A binder for this site on a DUF982 domain-containing protein from Hyphomicrobiales has to satisfy several kinds of chemistry at once. A turn between two strands offers backbone hydrogen-bonding groups beside a greasy methionine and phenylalanine, while the neighbouring helix mixes hydrophobic side chains with acidic ones.

The target sequence: MNHGRFDEPVTILVGMGFPARIENAMEAYALLQDWPALQRSGAHTLALNACKAGVAGDVDPETVRATLIAFARRNDILVENTGPLPHGTDAGAGSGRSSFP

The starting binder, a nanobody: QVQLQESGGGLVQPGGSLRLSCAASGFIISYANMSWVRQAPGEGREWVSYISLFNDDKYYADSVKGRFTIARDNVKNTLYLLMDSLKSDDTAVYYCARARAGPGRRGNLDNFLVWGQGTQVTVSS

Predicted complex (target, then binder):
């Protein structure tokens, strides 16, 4: 059993604007710890603290997931396409599908 | 201290193959969005390939798609670029780069915080 895993991944646009699938509190925590200082906000602080608590087992994974989603929406990086992308269908659902500003 | 060091470049004939390596130190390479970027003489830097943190989703510039493969060995903490069917247009210094975690824009090289020193690839008959 994968302790701390989200029921569904959270997909966000980071780095060069490519999707990253975040599947548990540990991954979310690692990502938010590396977040650029100039882009940290109150929403970043809330999400980081929720992820830290989720890693410690003090907060339920779905609460961490919801907080991460709120953070991603506030930063306009959340990918709302929640359907699974079948591998191989249309030959590359894994390409960087993103909205450009 | 975070560092990237490329190796594996060299002189190769058109149609040839090379494997570039990028040894990472000071961070866990699977926790980083990693990229290969190249610079031909007298030109700006051109993005080549990208691999996502955690789940190894891979992306390629159109000019190299189908010929180049990016890969990551988490045990060796090393990023690779496997280059096949090399052309003279592939001649460049190839850099390994770590992208910032935060939001970024496609094609914006300012997203890269850490760069290696580069390795020269020369495709010539």
């Amino acid at each position: 059993m994968n302790h701390g895993r989200f029921d569904e991944p959270v997909t966000i646009l980071v780095g060069m604007g490519f999707p990253a699938r975040i599947e548990n509190a540990m991954e979310a925590y690692a990502l938010l710890q590396d977040w650029p200082a100039l882009q940290r906000s109150g929403a970043h602080t809330l999400a980081l603290n929720a992820c830290k608590a989720g890693v410690a087992g003090d907060v339920d994974p779905e609460t961490v997931r919801a907080t991460l989603i709120a953070f991603a929406r506030r930063n306009d990086i959340l990918v709302e396409n929640t359907g699974p992308l079948p591998h191989g269908t249309d030959a590359g659902a894994g390409s960087g599908r993103s909205s450009f500003p | 201290q975070v560092q990237l060091q490329e190796s594996g470049g060299g002189l190769v004939q058109p149609g040839g193959s090379l494997r570039l390596s990028c040894a990472a130190s000071g961070f866990i390479i699977s926790y980083a969005n990693m990229s290969w970027v190249r610079q031909a003489p007298g030109e700006g830097r051109e993005w080549v390939s990208y691999i996502s943190l955690f789940n190894d989703d891979k992306y390629y510039a159109d000019s190299v798609k189908g010929r180049f493969t990016i890969a990551r060995d988490n045990v060796k903490n090393t990023l690779y670029l496997l280059m096949d069917s090399l052309k003279s247009d592939d001649t460049a210094v190839y850099y390994c780069a770590r992208a910032r975690a935060g939001p970024g824009r496609r094609g914006n090289l300012d997203n890269f915080l850490v760069w290696g020193q580069g390795t020269q690839v020369t495709v010539s008959s």

All structures and binding effects here were computed, so experiments might show something different. Each trial made a mutation in the incumbent, the best design up to that point. Residues are numbered sequentially along each chain, not by an antibody convention.

## Trial 1: Ala99Val

Ala99, in the nanobody's CDR3 loop, only grazed target Gly15. Replacing it with valine was predicted to stabilize the complex, and the mutant became the incumbent. Val99 rested against Gly15. Because glycine has no side chain, the two added methyl groups probably filled space beside the target's backbone.

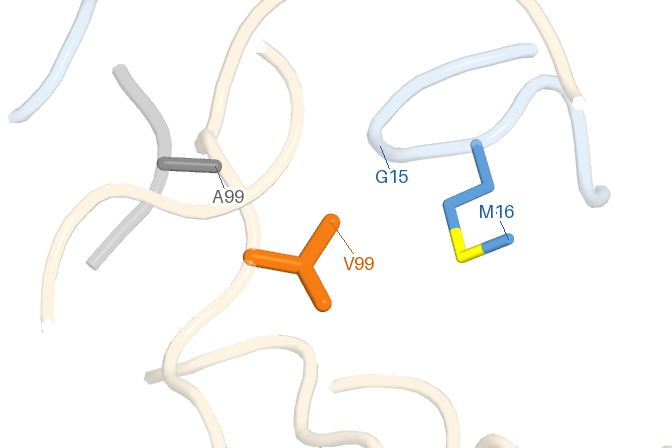
Ala99Val near target Gly15 and Met16, with the old side chain in gray, the new one in orange and target residues in blue. These views use one predicted model apiece and draw its polar contacts as dashes; a bond that most other predictions lack is treated as absent in the text.

## Trial 2: Gly104Ser

Gly104Ser added a small side chain where CDR3 made a backbone hydrogen bond with target Gly15. The modelled interface was about as good as before, and the incumbent stayed. Serine kept that bond, added others to the backbone of Gly15 and Gly17, and touched Met16. Binder Asn111 lost its own Met16 contact, which may have offset the gains.

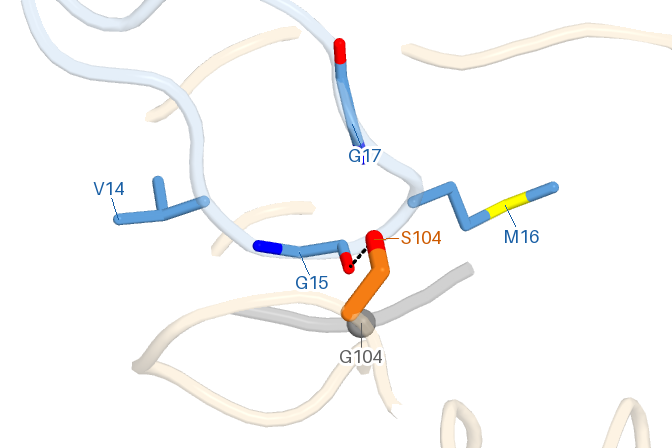
Gly104Ser beside target Val14, Gly15, Met16 and Gly17.

## Trial 3: Arg100Tyr

In the incumbent, Arg100 of CDR3 lay against target Gly15 and hydrogen-bonded to Gln39. With tyrosine there, the modelled interface improved, and the mutation was kept.

Tyr100 packed against target Asp34 and Pro36. Elsewhere, binder Tyr50 gained a hydrogen bond to the target's Val14 backbone, while Phe54 and Ala101 reached target Ala30 and Leu31, respectively. Some contacts went, including binder Gly104's bond to Gly15. Aromatic rings pack well on proline, so a better-seated loop is a plausible explanation.

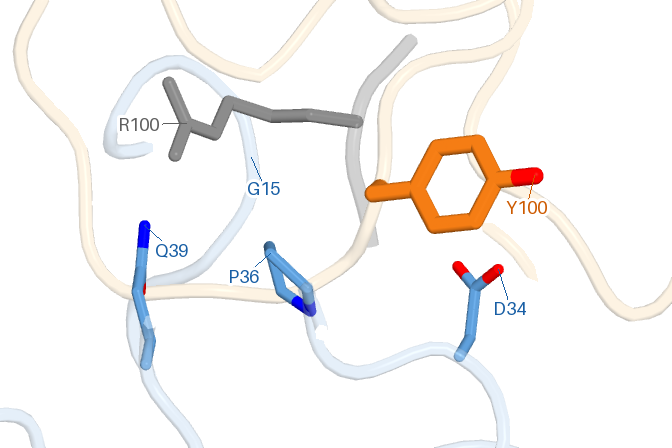
Arg100Tyr with target Gly15, Asp34, Pro36 and Gln39.

## Trial 4: Ala101Val

Ala101Val enlarged a CDR3 residue that nestled against target Leu31, Asp34 and Trp35 and hydrogen-bonded to Asp34 through its backbone. It was predicted to destabilize the complex severely and was discarded. Valine retained only the Trp35 contact, and the nanobody shifted. The branched side chain probably did not fit, forcing the backbone away from Asp34.

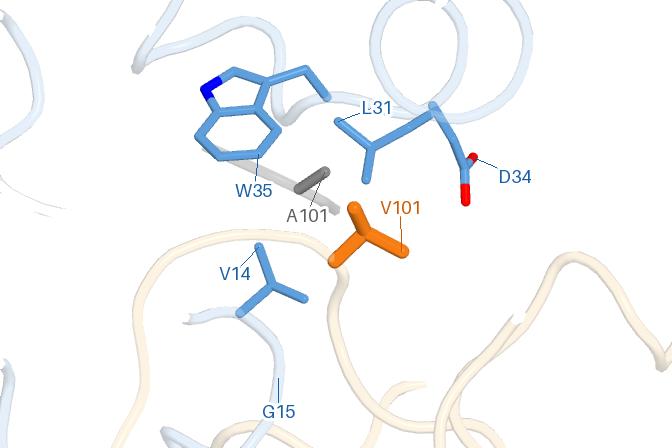
Ala101Val among target Val14, Leu31, Asp34 and Trp35.

## Trial 5: Val99Leu

Val99Leu lengthened the binder side chain resting on target Gly15. The modelled interface deteriorated sharply, so valine stayed. Leucine reached both Gly15 and Met16, but the pose changed, breaking the bonds from binder Tyr50 and Ala101 to the backbone of target Val14 and Asp34. The space seemed large enough for valine but too tight for leucine.

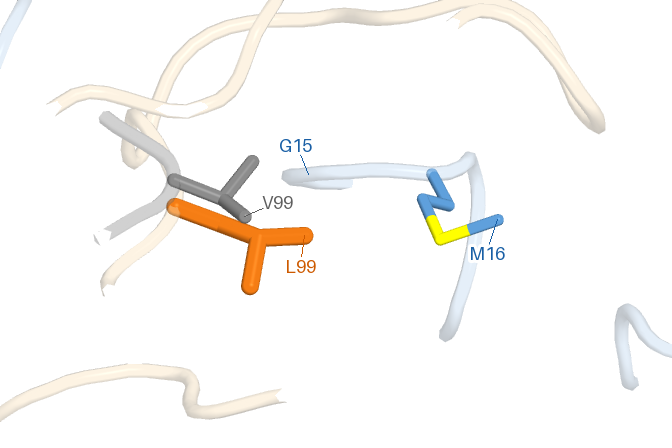
Val99Leu next to target Gly15 and Met16.

## Trial 6: Leu53Tyr

Leu53, in CDR2, touched target Leu31. Tyrosine in its place was predicted to destabilize the complex greatly and was not kept. It found no lasting partner, the nanobody moved, and binder Tyr50 lost its hold on target Val14 and Met16. A broad, rigid ring was likely a poor match for a spot that accommodated an aliphatic chain.

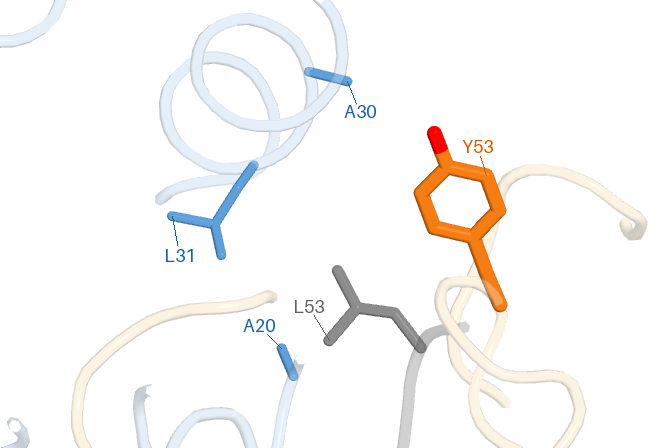
Leu53Tyr with target Ala20, Ala30 and Leu31.

## Trial 7: Gly102Tyr

Gly102Tyr put a ring on a CDR3 residue whose backbone paired with that of target Gly15. The modelled interface deteriorated, leaving the incumbent in place. Tyr102 bonded instead to the target's Asp34 backbone and Gln39, and packed against Trp35 and Pro36. The pose shifted, and binder Pro103, Arg106 and Asn111 each lost a contact. Making room for the ring apparently cost more than it returned.

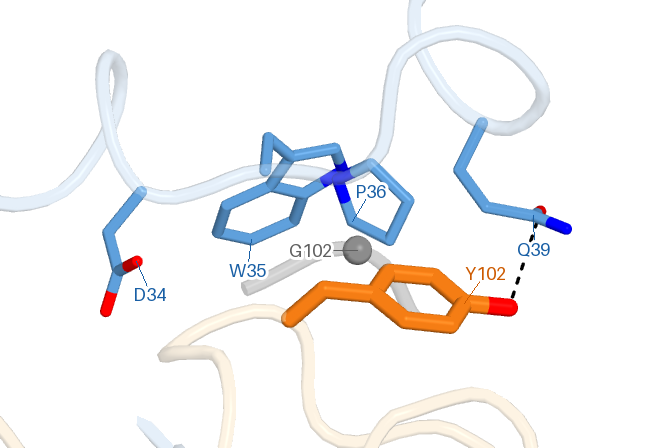
Gly102Tyr near target Asp34, Trp35, Pro36 and Gln39.

## Trial 8: Phe54Arg

Phe54 of CDR2 covered target Ile22, Glu27 and Ala30. Swapping it for arginine was predicted to destabilize the complex strongly, and phenylalanine remained. Arg54 formed a salt bridge with Glu27 but left Ile22 and Ala30, while binder Tyr50 lost contacts too. The charge pair probably could not repay the loss of nonpolar packing.

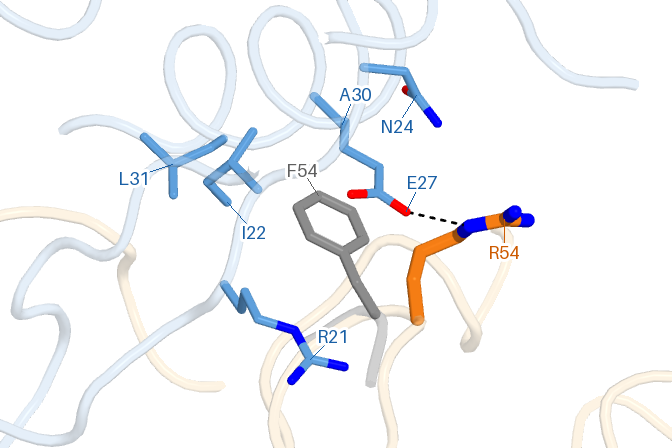
Phe54Arg with target Ile22, Glu27, Ala30 and their neighbours.

## Trial 9: Arg98Gln

Arg98Gln removed the charge from a CDR3 residue that formed a salt bridge with target Asp34. The modelled interface deteriorated badly, and the mutation was dropped. Shorter and neutral, glutamine made no persistent target contact. Binder Tyr100 and Ala101 also lost interactions with Asp34, suggesting that the salt bridge helped hold this whole stretch against the helix.

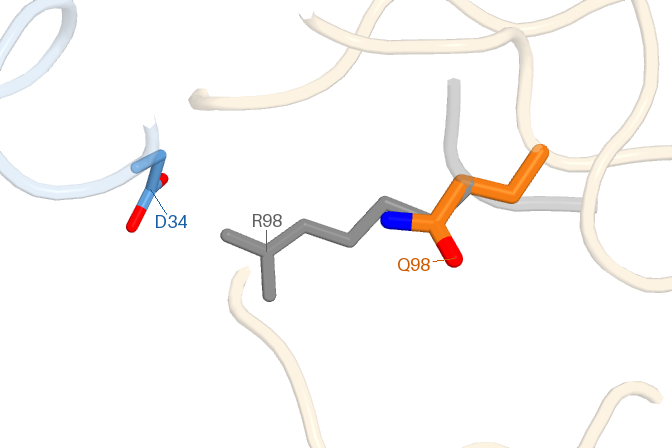
Arg98Gln opposite target Asp34.

## Trial 10: Arg106Lys

Arg106 in CDR3 hydrogen-bonded to the backbone of target Met16 and Gly17 and leaned on Phe18. Lysine left the predicted stability essentially unchanged, so the incumbent stood. It kept the backbone bond to Met16 and traded the other contacts for one with the target's Phe100. The preserved backbone bond may have mattered more than the choice of positive side chain.

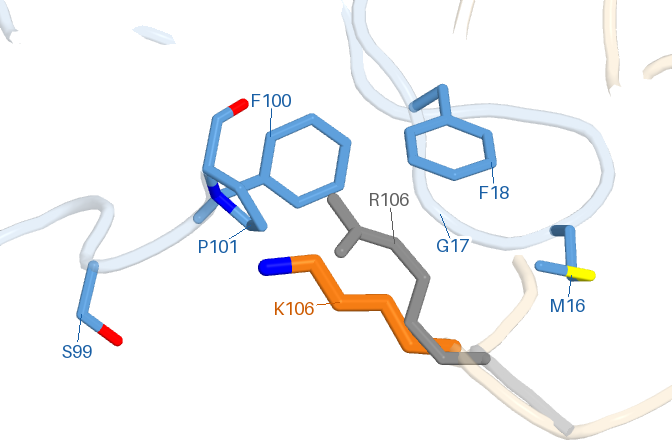
Arg106Lys with target Met16, Gly17, Phe18 and Phe100.

## Trial 11: Pro103Met

Pro103Met replaced a rigid CDR3 residue lying against target Trp35 and Ile77. The modelled interface neither improved nor deteriorated appreciably, and proline was retained. Methionine left Trp35 but touched Gln39, Asn75 and Ile77, and its backbone bonded to Gln39. This looked like an even exchange of contacts.

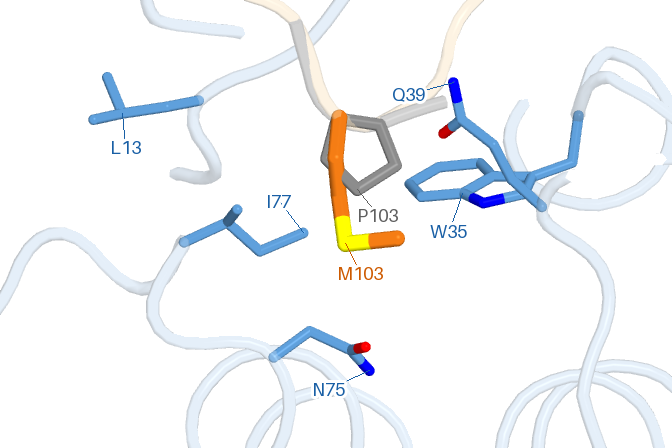
Pro103Met near target Trp35, Gln39, Asn75 and Ile77.

## Trial 12: Tyr100Gly

Tyr100Gly removed the binder ring that sat on target Asp34 and Pro36. A large destabilization of the complex was predicted, and tyrosine stayed. Glycine merely brushed target Gly15, and the bonds from binder Tyr50 and Ala101 to the Val14 and Asp34 backbone disappeared. Together with trial 3, this suggested that the ring supported contacts beyond its own.

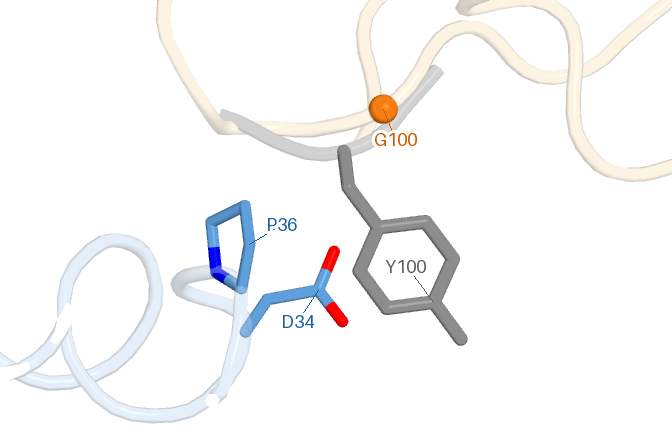
Tyr100Gly beside target Asp34 and Pro36.

## Trial 13: Gly104Leu

Binder Gly104 by now made only glancing contact with target Gly15, Met16 and Gly17. When it became leucine, the modelled interface deteriorated steeply, and the incumbent held. Leu104 packed against target Leu13, Val14, Gly17 and Ile77, but binder Gly102 switched its backbone bond from Gly15 to Asp34, and Pro103 lost Ile77. Unlike the small serine tolerated earlier, leucine seemed to disrupt the loop's backbone pairing.

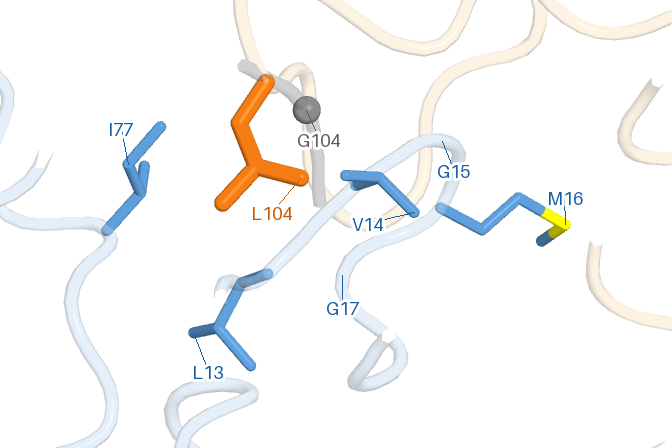
Gly104Leu among target Leu13, Val14, Gly17 and Ile77.

## Trial 14: Leu53Met

Leu53Met put an unbranched chain at the CDR2 position touching target Leu31. It was predicted to stabilize the complex and was carried forward. Met53 kept Leu31 and also reached Ala20, while binder Asn55 regained a contact with target Arg21. Flexibility probably let methionine settle between strand and helix in a way that neither leucine nor tyrosine could.

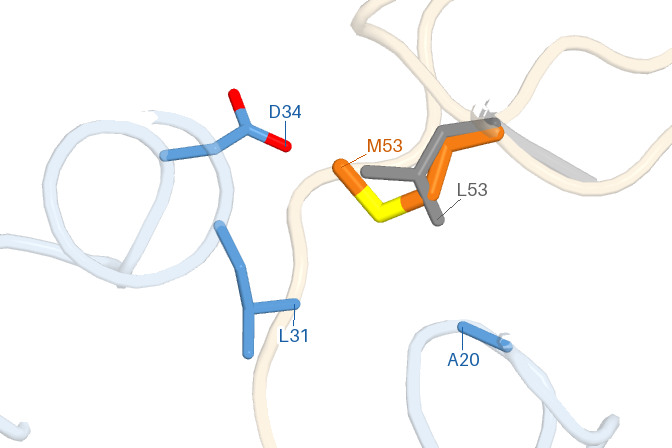
Leu53Met with target Ala20, Leu31 and Asp34.

## Trial 15: Tyr50Met

Tyr50 of CDR2 hydrogen-bonded to the target's Val14 backbone and packed against Met16 and Phe18. With methionine there, the modelled interface deteriorated greatly, so the mutation was rejected. Only the Phe18 contact survived, and binder Ser52 and Met53 lost contacts as well. The position appeared to need both tyrosine's broad ring and its hydroxyl.

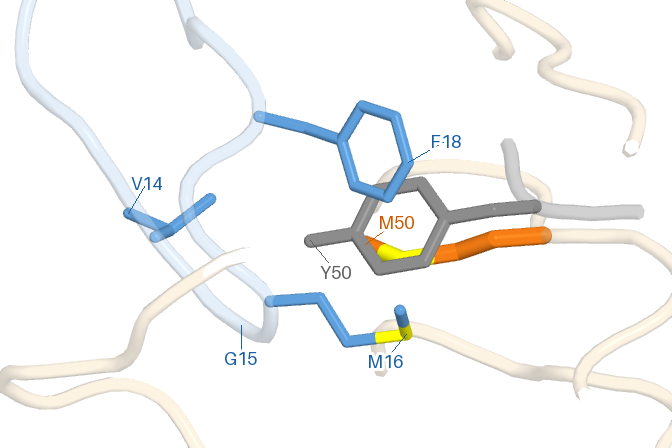
Tyr50Met beside target Val14, Gly15, Met16 and Phe18.

## Trial 16: Ala101Gly

Binder Ala101 now touched target Val14 and Asp34, with its backbone still bonded to Asp34. Trimming it to glycine was predicted to destabilize the complex heavily, and alanine stayed. The Asp34 bonds persisted, but the packing vanished, as did binder Tyr50's bond to Val14. Given the valine result, a single methyl group seemed to be what this space fitted.

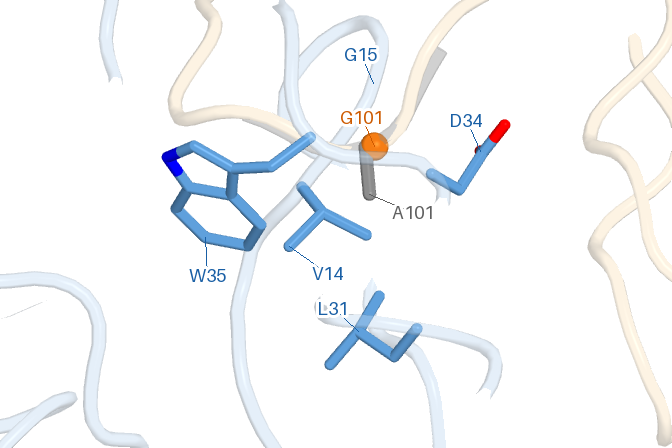
Ala101Gly among target Val14, Leu31, Asp34 and Trp35.

## Trial 17: Tyr59Met

Tyr59Met replaced a CDR2 ring that lay on target Phe18. The modelled interface deteriorated sharply, and the incumbent was unchanged. Methionine touched target Phe18, Pro19 and Phe100, but the nanobody repositioned. Binder Tyr50 moved its hydrogen bond from Val14 to Pro19, and Ser52 lost its own to Pro19. The aromatic pairing may have helped set the binder's orientation.

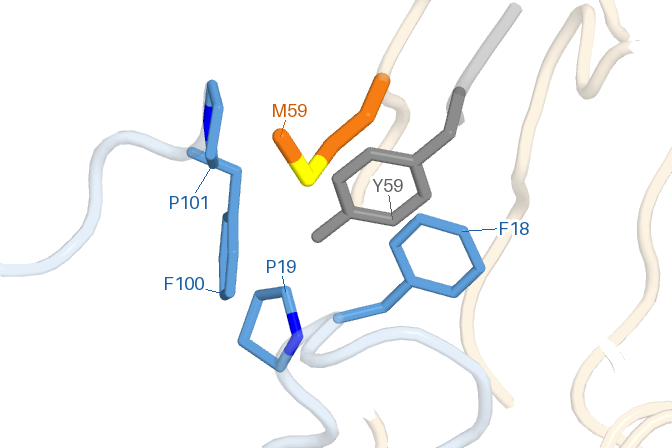
Tyr59Met with target Phe18, Pro19, Phe100 and Pro101.

## Trial 18: Phe54Tyr

Phe54Tyr added a hydroxyl to the binder ring covering target Ile22, Glu27 and Ala30. This was predicted to destabilize the complex severely and was not adopted. Tyr54 hydrogen-bonded to the backbone of Glu27 and Leu31 but left Ala30, and binder Tyr50, Met53 and Asn55 each lost a contact. As with arginine, satisfying a polar group here probably disturbed the surrounding packing.

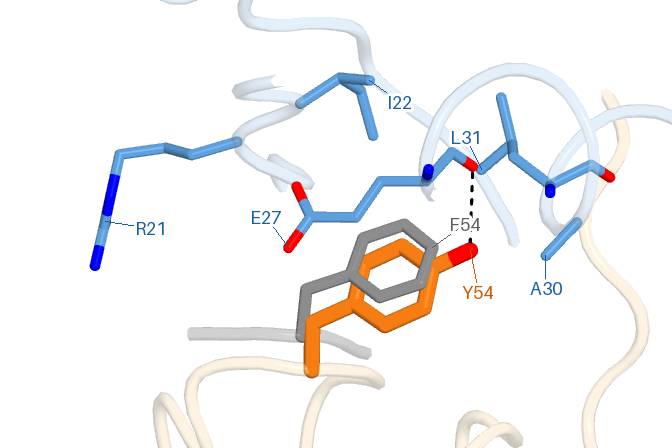
Phe54Tyr near target Ile22, Glu27, Ala30 and Leu31.

## The resulting design

The best design combined Leu53Met + Ala99Val + Arg100Tyr. Its modelled interface was greatly improved over the starting one and was predicted with confidence.

Its sequence: QVQLQESGGGLVQPGGSLRLSCAASGFIISYANMSWVRQAPGEGREWVSYISMFNDDKYYADSVKGRFTIARDNVKNTLYLLMDSLKSDDTAVYYCARVYAGPGRRGNLDNFLVWGQGTQVTVSS

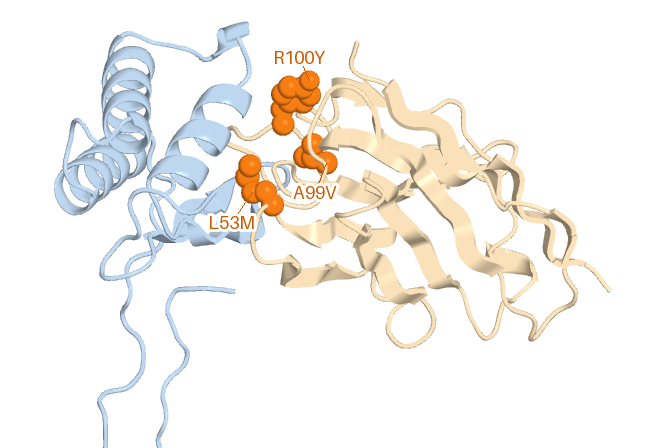
The whole final complex, with the target in pale blue, the binder in pale orange and the side chains that differ from the start as orange spheres.

## What this target wants

Around target Met16 and Phe18, the predictions favored aromatic partners: binder Tyr50, whose hydroxyl could also reach the Val14 backbone, and Tyr59. Binder Trp47 and Phe112 packed there too, but were never varied. Between the target's strand and helix, the preference was nonpolar, with a flexible methionine at binder position 53 and a plain phenyl ring at 54.

In CDR3, the predictions favored arginine at 98 to pair with target Asp34, valine at 99 against Gly15, and tyrosine at 100 over Pro36. The following stretch did best when small, with alanine at 101, glycine at 102 and little or no side chain at 104, probably so that backbone could meet backbone. Positions 103 and 106 tolerated the alternatives tried.

The predictions argued against adding bulk to the snug parts of CDR3, trimming its fitted side chains, neutralizing Arg98, putting a ring at 53 or adding polarity at 54. Above all, they disfavored new side-chain contacts that came at the expense of the pose and its existing hydrogen bonds to the target's backbone.